Side-chain swaps in a minibinder against a Streptomyces PqqD family protein

The starting design was a 93-residue minibinder that lay against its target, a PqqD family protein from Streptomyces, mainly through its beta strands. The structures and the changes in binding described here all came from computation, not from measurement.

Target sequence: MPLADTRRLRLVGSLHLQPGPEGTAQVVDDRTFTAAHVNTSARILLEALREPRTQEDLQAIFAKAADCSQKETVGPVARLVEELVEYGWVEEVDGEA

Starting binder sequence: SGRYRVEVRVEEVGDRDYIVYVTVIDENGEERTYRYRIEFERNKIILEEDGQRRENREPKAVQLIFFPDDDTTFIIRVYLDENGRLRIEIRVR

The predicted pose of the binder on its target:
Amino acid sequence: MPLADTRRLRLVGSLHLQPGPEGTAQVVDDRTFTAAHVNTSARILLEALREPRTQEDLQAIFAKAADCSQKETVGPVARLVEELVEYGWVEEVDGEA
Amino acid sequence: SGRYRVEVRVEEVGDRDYIVYVTVIDENGEERTYRYRIEFERNKIILEEDGQRRENREPKAVQLIFFPDDDTTFIIRVYLDENGRLRIEIRVR
């Protein structure tokens, strides 16, 4: 049985998020001088991460938004989180915040 | 799979002043074009999209990222090379 992922995640402070058409979003990152346009799935997670969340929190939020079971979101959420962390848009929150 | 494509077109509108168009073509053949004005000054780059202007003092490039679906990312870097020529690098993940 794998250990539950209890790390809390949030948007990095340099990231700014604006709504886009049809549920997409525009993202700007001042630190890397980046402008981006992201799909609905990424927008859902980025919006949720305006506040600290665990992966389980994100799975529940994503499942509700996508109208599917939470277990169906486990893989997709893990994949998206990994990408967002890799791009430097999402960071782990230290437990002392 | 039912992939996206990206195309980039550039217009030089002044000395070190460019309009960059990025067109993302979805799996159904539908296109969306994003328009950026990028101005390269000695100590900064200015990026404008949809009337919103941003600048950065010591950037080496503007980075444009497009996440059209969960499996596709386009990363486009726009900068001037050491000879002052505009370079556009496209990376697909």
């Amino acid at each position: 049985m794998p250990l539950a992922d209890t790390r809390r995640l949030r948007l990095v402070g340099s990231l700014h998020l604006q709504p886009g058409p049809e549920g997409t979003a525009q993202v700007v990152d001042d630190r890397t001088f980046t402008a981006a346009h992201v799909n609905t799935s990424a927008r859902i997670l980025l919006e949720a991460l305006r506040e600290p969340r665990t992966q389980e929190d994100l799975q529940a939020i994503f499942a509700k938004a996508a109208d599917c079971s939470q277990k169906e979101t486990v893989g997709p959420v893990a994949r998206l989180v990994e990408e967002l962390v890799e791009y430097g848009w999402v960071e782990e929150v230290d437990g002392e915040a | 799979s039912g992939r996206y494509r990206v195309e980039v077109r550039v217009e030089e509108v002044g000395d070190r002043d460019y309009i960059v168009y990025v067109t993302v073509i979805d799996e159904n053949g539908e296109e969306r074009t994003y328009r950026y004005r990028i101005e390269f000054e000695r100590n900064k780059i200015i990026l404008e999209e949809d009337g919103q202007r941003r600048e950065n003092r010591e950037p080496k490039a503007v980075q444009l990222i497009f996440f059209p679906d969960d499996d596709t990312t386009f990363i486009i870097r726009v900068y001037l090379d050491e000879n002052g020529r505009l370079r556009i690098e496209i990376r697909v993940r």

The binder's sixth strand paired with a target strand, with Gln63, Ile65 and Phe67 making backbone hydrogen bonds along the stretch from target Phe33 to Asn39. Binder Ile45, Leu47, Asn56, Pro59 and Val62 gathered around target Phe33, while binder Tyr34 and Phe66 lay against target His37. On one flank, binder Arg54 formed a salt bridge with target Asp30. On the other, binder Phe67, Thr73, Ile75 and Arg93 met Tyr87 on a target helix. Each mutant was made from, and compared with, the best design so far, called the reference.

Mutant 1. Two swaps came together, glutamate 55 to tyrosine and aspartate 69 to threonine. Glu55 had only grazed target Phe33, and Asp69 target Asn39. Predicted affinity was essentially unchanged, and neither swap was kept. The new side chains were just as marginal, so removing these negative charges probably altered little at the interface.

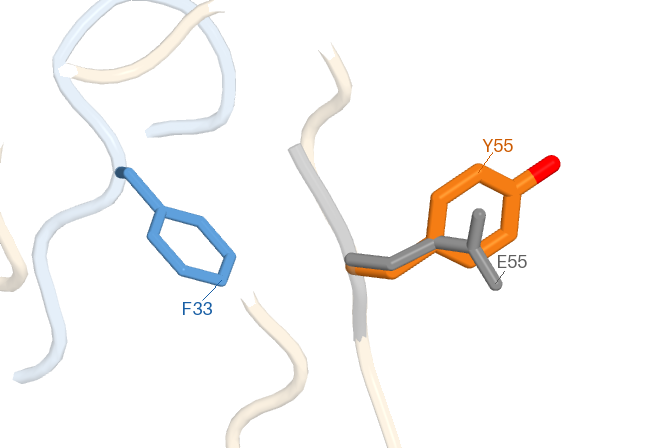
Glutamate 55 to tyrosine near target Phe33, with the old side chain gray, the new one orange and target residues blue, as in all the close-ups. Throughout, dashed lines are the polar contacts of just the one model drawn; the text goes by what most predictions agree on, which may be fewer bonds.

Mutant 2. Arginine 54 to glutamate was combined with leucine 64 to methionine. Arg54, on the fifth strand, had rested on target Val28 and paired with Asp30, whereas Leu64 had scarcely reached target Ala35. The mutant was predicted to bind much more weakly and was discarded. It could not be placed on the target with confidence. Repulsion between Glu54 and Asp30 was a plausible cause, although the two swaps were not separated.

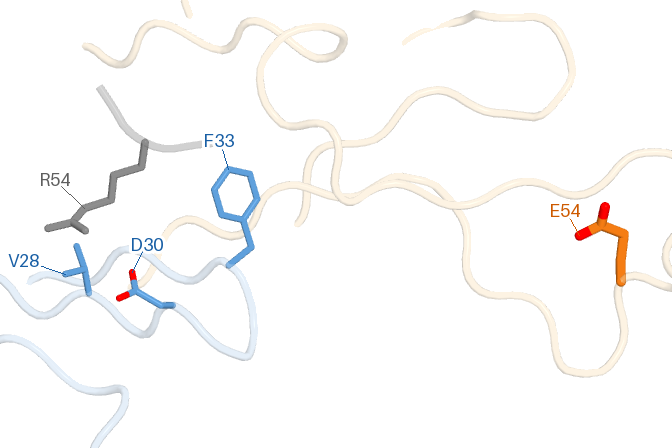
Arginine 54 to glutamate, overlaid on the earlier design's pose, with target Val28, Asp30 and Phe33.

Mutant 3. The swap was aspartate 15 to asparagine, in a loop that had no lasting contact with the target. Predicted affinity held level, and the reference stayed. Asn15 made no stable contact either, which suggested that charge mattered little this far from the site.

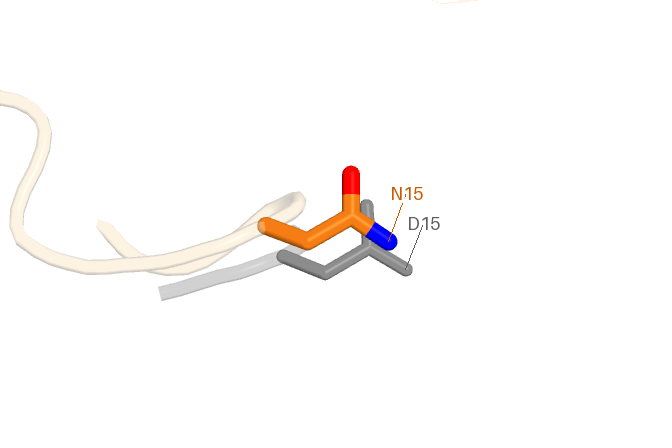
Aspartate 15 to asparagine, with no target residue near enough to draw.

Mutant 4. Another loop position without a regular target partner was changed, asparagine 83 to arginine. This was predicted to leave binding much as it was, and it was not adopted. Arg83 found no partner. Elsewhere, binder Arg93 stopped resting on target Tyr87, at no evident cost.

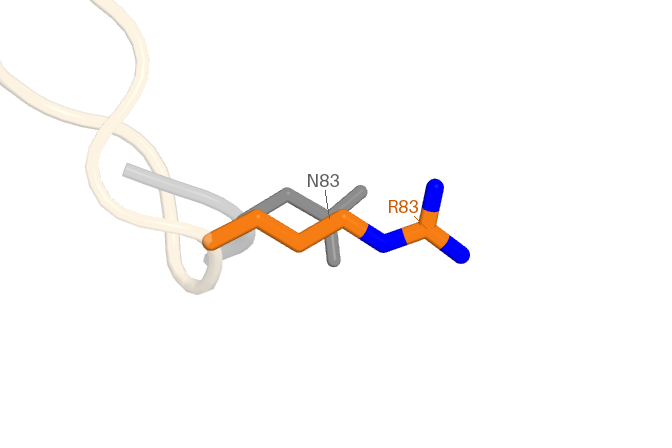
Asparagine 83 to arginine, with no target residue within drawing range.

Mutant 5. Arginine 54 to glutamate was now paired with phenylalanine 67 to tyrosine. Arg54 had contacted target Val28 and Asp30. Phe67 had bonded through its backbone to target His37 and Asn39, and laid its ring against Val38 and Tyr87. Predicted affinity fell sharply, so the reference stood. No reliable binding arrangement emerged. Sharing Glu54 with mutant 2 made the charge reversal the leading suspect, though the added hydroxyl at 67 could not be cleared.

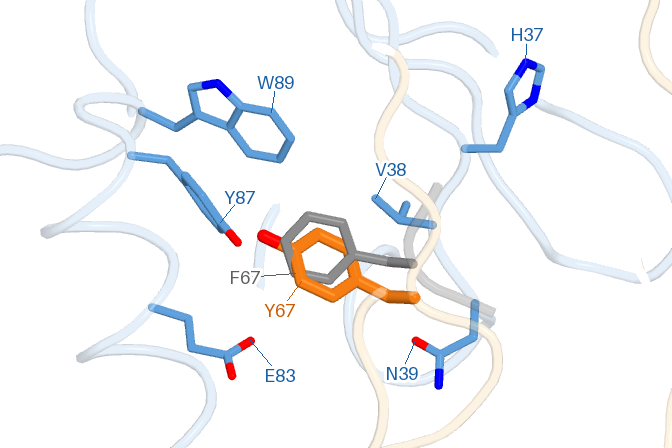
Phenylalanine 67 to tyrosine, with target His37, Val38, Asn39, Glu83, Tyr87 and Trp89.

Mutant 6. The swaps were tyrosine 36 to phenylalanine and isoleucine 65 to aspartate. Tyr36 had brushed target Ala35 and His37. Ile65, in the middle of the paired strand, had nestled against target Thr34, Ala36 and Trp89, with backbone bonds to Ala35 and His37. Together the swaps were predicted to impair binding severely, and both were dropped. The mutant's position on the target was uncertain. Burying a carboxylate in a largely nonpolar site is costly, so Asp65 was the likelier cause, but it was not tested alone.

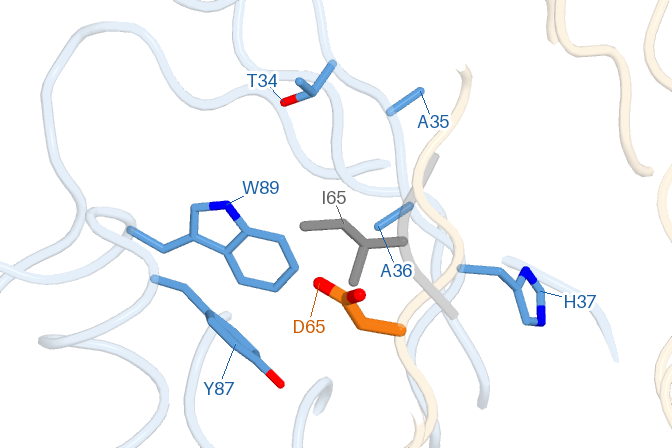
Isoleucine 65 to aspartate, with target Thr34, Ala35, Ala36, His37, Tyr87 and Trp89.

Mutant 7. A single swap changed asparagine 56 to isoleucine. On the fifth strand, Asn56 had hydrogen-bonded to the backbone of target Asp30 while lying against Phe33. Predicted affinity was far lower, and asparagine was retained. The complex no longer had a dependable modelled structure. Isoleucine's side chain cannot form a hydrogen bond, and its branched shape may also have fitted poorly, so being hydrophobic was apparently not enough beside Phe33.

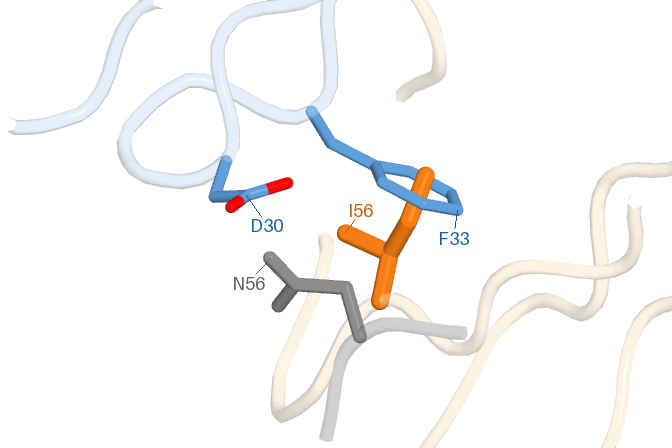
Asparagine 56 to isoleucine, overlaid on the earlier design's pose, with target Asp30 and Phe33.

Mutant 8. Isoleucine 45 to leucine came with phenylalanine 67 to valine. Ile45, on the fourth strand, had touched target Phe33, and the Phe67 ring had touched Val38 and Tyr87. The mutant was predicted to bind more tightly and became the reference, carrying both swaps forward. Leu45 still met Phe33. Val67 kept the backbone bonds and the Val38 contact, but both it and binder Arg93 lost touch with Tyr87. A smaller, strand-favoring residue at 67 or a better fit at 45 might have helped, but the contacts did not say which.

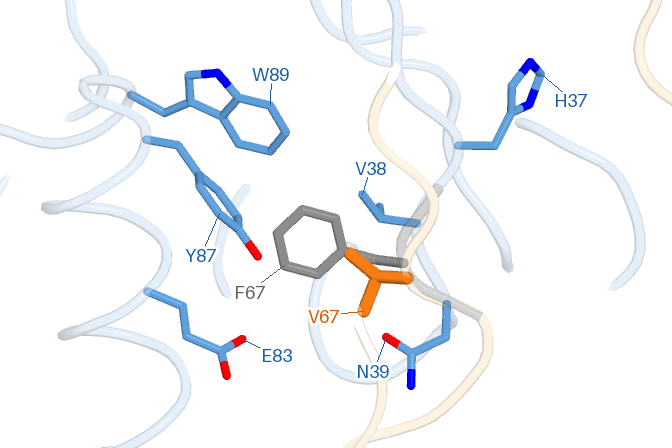
Phenylalanine 67 to valine, with target His37, Val38, Asn39, Glu83, Tyr87 and Trp89.

Mutant 9. The next swap was valine 67 to lysine, where the valine side chain had leaned on target Val38. Predicted affinity rose, and this mutant took over as the reference. Lys67 preserved the strand pairing and the Val38 contact, and reached target Glu83 to form a salt bridge. Binder Arg93 also paired with Glu83 and returned to Tyr87, while binder Thr73 lost a hydrogen bond to Tyr87. Lysine probably suited the site because its hydrocarbon stem could cover Val38 while its charged tip met the acidic helix.

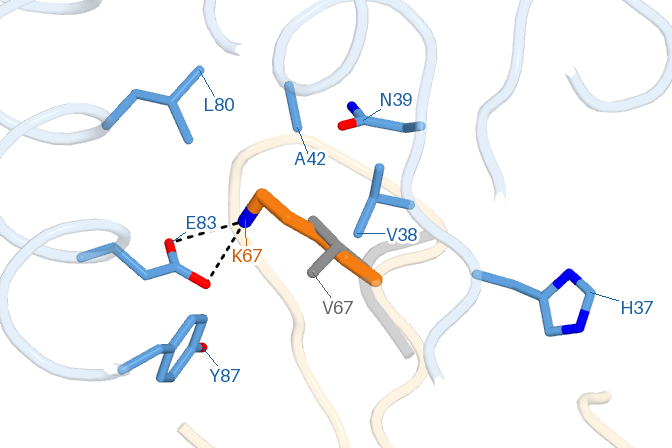
Valine 67 to lysine, with target His37, Val38, Asn39, Ala42, Leu80, Glu83 and Tyr87.

Mutant 10. On the last strand, the swap was arginine 91 to tryptophan. Arg91 had made only glancing contact with target Glu86. Predicted affinity hardly moved, and the swap was set aside. Trp91 made no persistent contact, although binder Thr73 regained its bond to target Tyr87. The large ring seemed to have nothing to rest on.

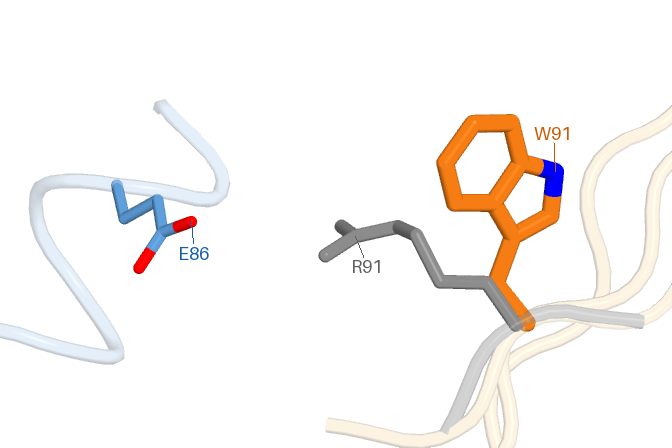
Arginine 91 to tryptophan, with target Glu86.

Mutant 11. The swap of phenylalanine 66 to leucine replaced a ring that had lain against target His37. The mutant was predicted to bind about as tightly as the reference, which remained in place. Leu66 also covered His37, and binder Lys67 picked up contact with target Asn39. A nonpolar side chain seemed sufficient here, aromatic or not.

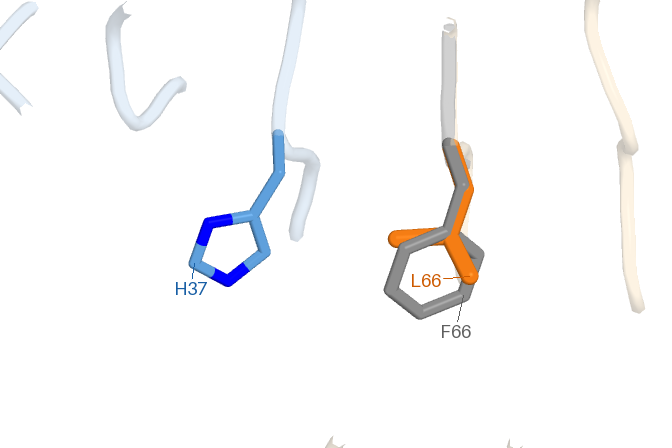
Phenylalanine 66 to leucine, with target His37.

Mutant 12. Leucine 64 to methionine was joined by isoleucine 65 to methionine. Leu64 had skimmed target Ala35, and Ile65 had sat against Thr34, Ala36 and Trp89. There was no appreciable change in predicted affinity, and neither was kept. Met64 stayed peripheral, while Met65 preserved isoleucine's contacts and added target Tyr87. That tyrosine also gained binder Thr73 as a partner but lost Ile75. Position 65 thus appeared to accept another hydrophobic shape, and the tolerance of Met64 pointed further toward Glu54 as the problem in mutant 2.

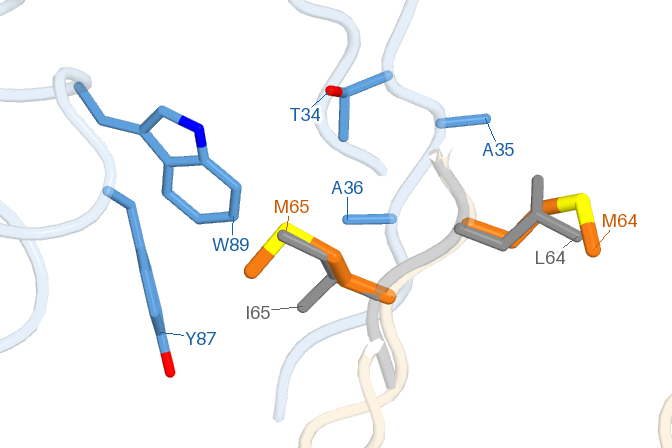
Isoleucine 65 to methionine and leucine 64 to methionine, with target Thr34, Ala35, Ala36, Tyr87 and Trp89.

Mutant 13. The swap was lysine 67 to phenylalanine, at the residue that had covered target Val38 and paired with Glu83. Predicted affinity decreased steeply, so lysine stayed. Phe67 kept the backbone bonds and touched target Val38, Leu80, Glu83 and Tyr87, but the salt bridge was gone and binder Arg93 left Tyr87. Broader contact evidently did not make up for placing a bulky, uncharged ring beside a carboxylate.

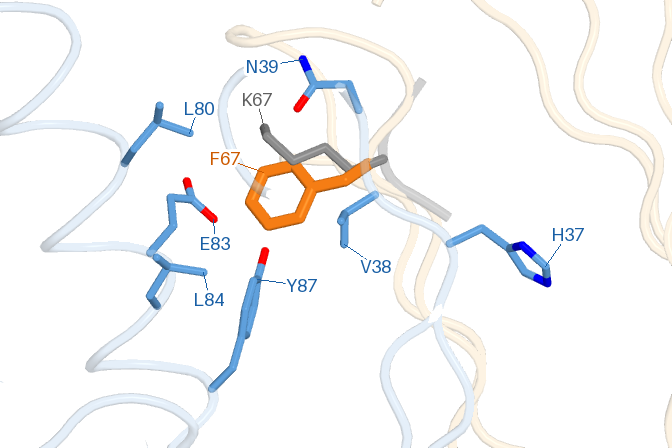
Lysine 67 to phenylalanine, with target His37, Val38, Asn39, Leu80, Glu83, Leu84 and Tyr87.

Mutant 14. Arginine 54 to glutamate was tried with valine 62 to proline. In this reference, Arg54 had touched target Val28 and Phe33, paired with Asp30 and bonded to the Thr34 backbone. Val62 had also touched Phe33. The pair was predicted to impair binding greatly and was rejected. Glu54 kept only its Val28 contact and sat close to the like charge of Asp30. Pro62 still met Phe33, but binder Pro59 no longer did. Repulsion fitted all the Glu54 mutants, although proline may also have distorted the strand.

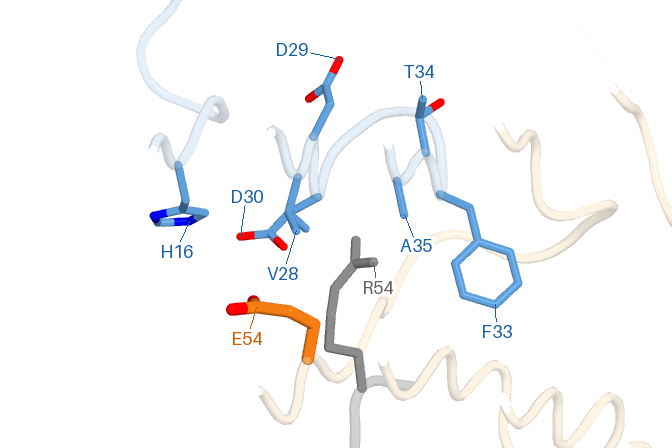
Arginine 54 to glutamate, with target His16, Val28, Asp29, Asp30, Phe33, Thr34 and Ala35.

Mutant 15. On the fourth strand, isoleucine 46 to valine shortened a residue that had only just reached target Phe33. Predicted affinity stayed about the same, as did the reference. Val46 was equally marginal, so the missing methyl group had probably contributed little.

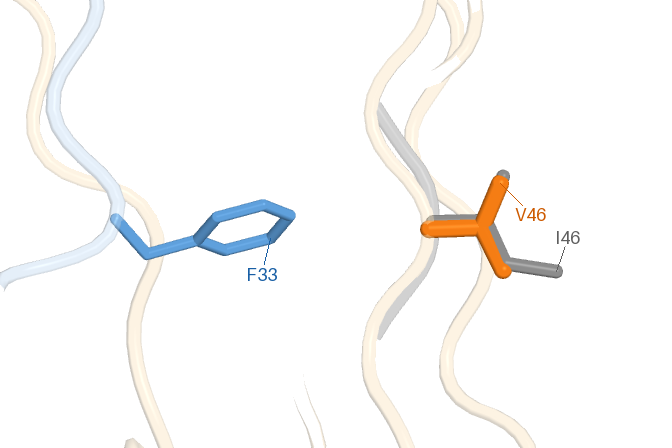
Isoleucine 46 to valine, with target Phe33.

Mutant 16. The swap was arginine 32 to proline, on the third strand, where arginine had lightly brushed target Pro21. It was predicted to have little effect on binding and was not carried forward. Pro32 had no consistent target contact, suggesting that the original touch was dispensable.

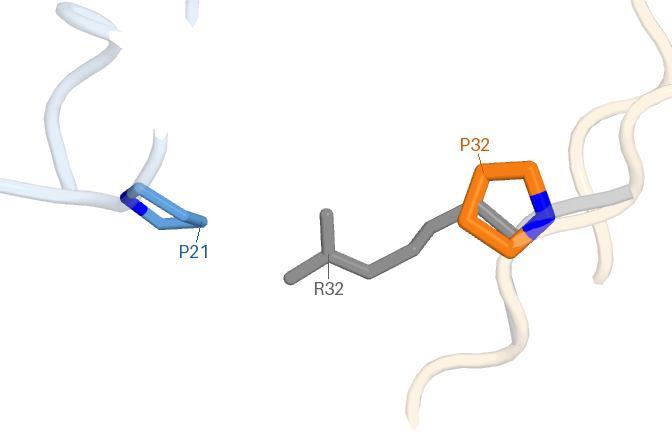
Arginine 32 to proline, with target Pro21.

Mutant 17. Arginine 54 to phenylalanine replaced the side chain that had contacted target Val28, Asp30, Phe33 and Thr34. Predicted affinity was comparable to that of the reference, which was kept. Phe54 lay against Val28 alone, and its ring may have compensated for the lost polar bonds. The salt bridge was therefore apparently optional, and the losses with Glu54 more likely reflected an added negative charge than a missing positive one.

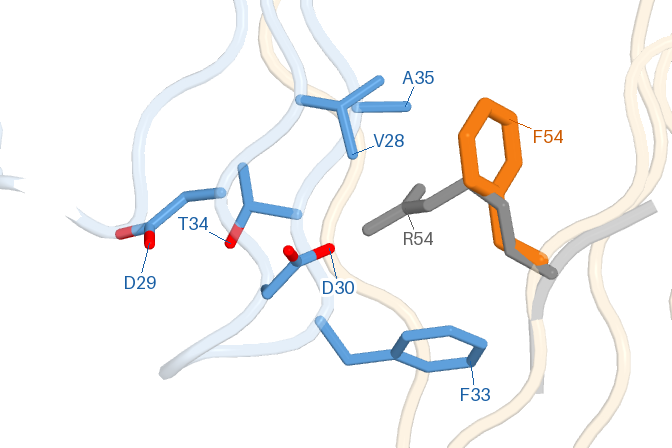
Arginine 54 to phenylalanine, with target Val28, Asp29, Asp30, Phe33, Thr34 and Ala35.

The best design overall was mutant 9, which differed from the start by isoleucine 45 to leucine and phenylalanine 67 to lysine. Its predicted affinity was far higher than that of the starting design, and its interface was modelled with confidence.

Final binder sequence: SGRYRVEVRVEEVGDRDYIVYVTVIDENGEERTYRYRIEFERNKLILEEDGQRRENREPKAVQLIFKPDDDTTFIIRVYLDENGRLRIEIRVR

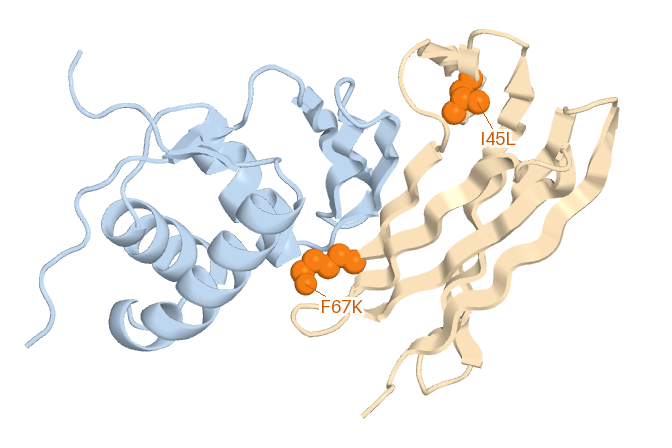
The whole final complex, with the target pale blue, the binder pale orange and the side chains that differ from the start as orange spheres.

For this target, the predictions favored a binder strand paired with the stretch from Phe33 to Asn39, through binder positions 63, 65 and 67. They favored a hydrophobic residue at 65, isoleucine or methionine, against target Ala36 and Trp89, and phenylalanine or leucine at 66 over target His37. Target Phe33 sat in a mostly nonpolar cradle of binder positions 45, 47, 59 and 62, alongside Asn56 and its hydrogen bond to the target backbone. The preferred residue at 67 was lysine, which joined binder Arg93 against the acidic helix bearing target Glu83 and Glu86. Position 54 accepted arginine or phenylalanine over target Val28.

The predictions argued against isoleucine at 56 and phenylalanine at 67. They also argued against negative charge at 54 or 65, although those swaps were seen only alongside others. Swaps at positions that barely reached the target, or missed it, offered no predicted gain.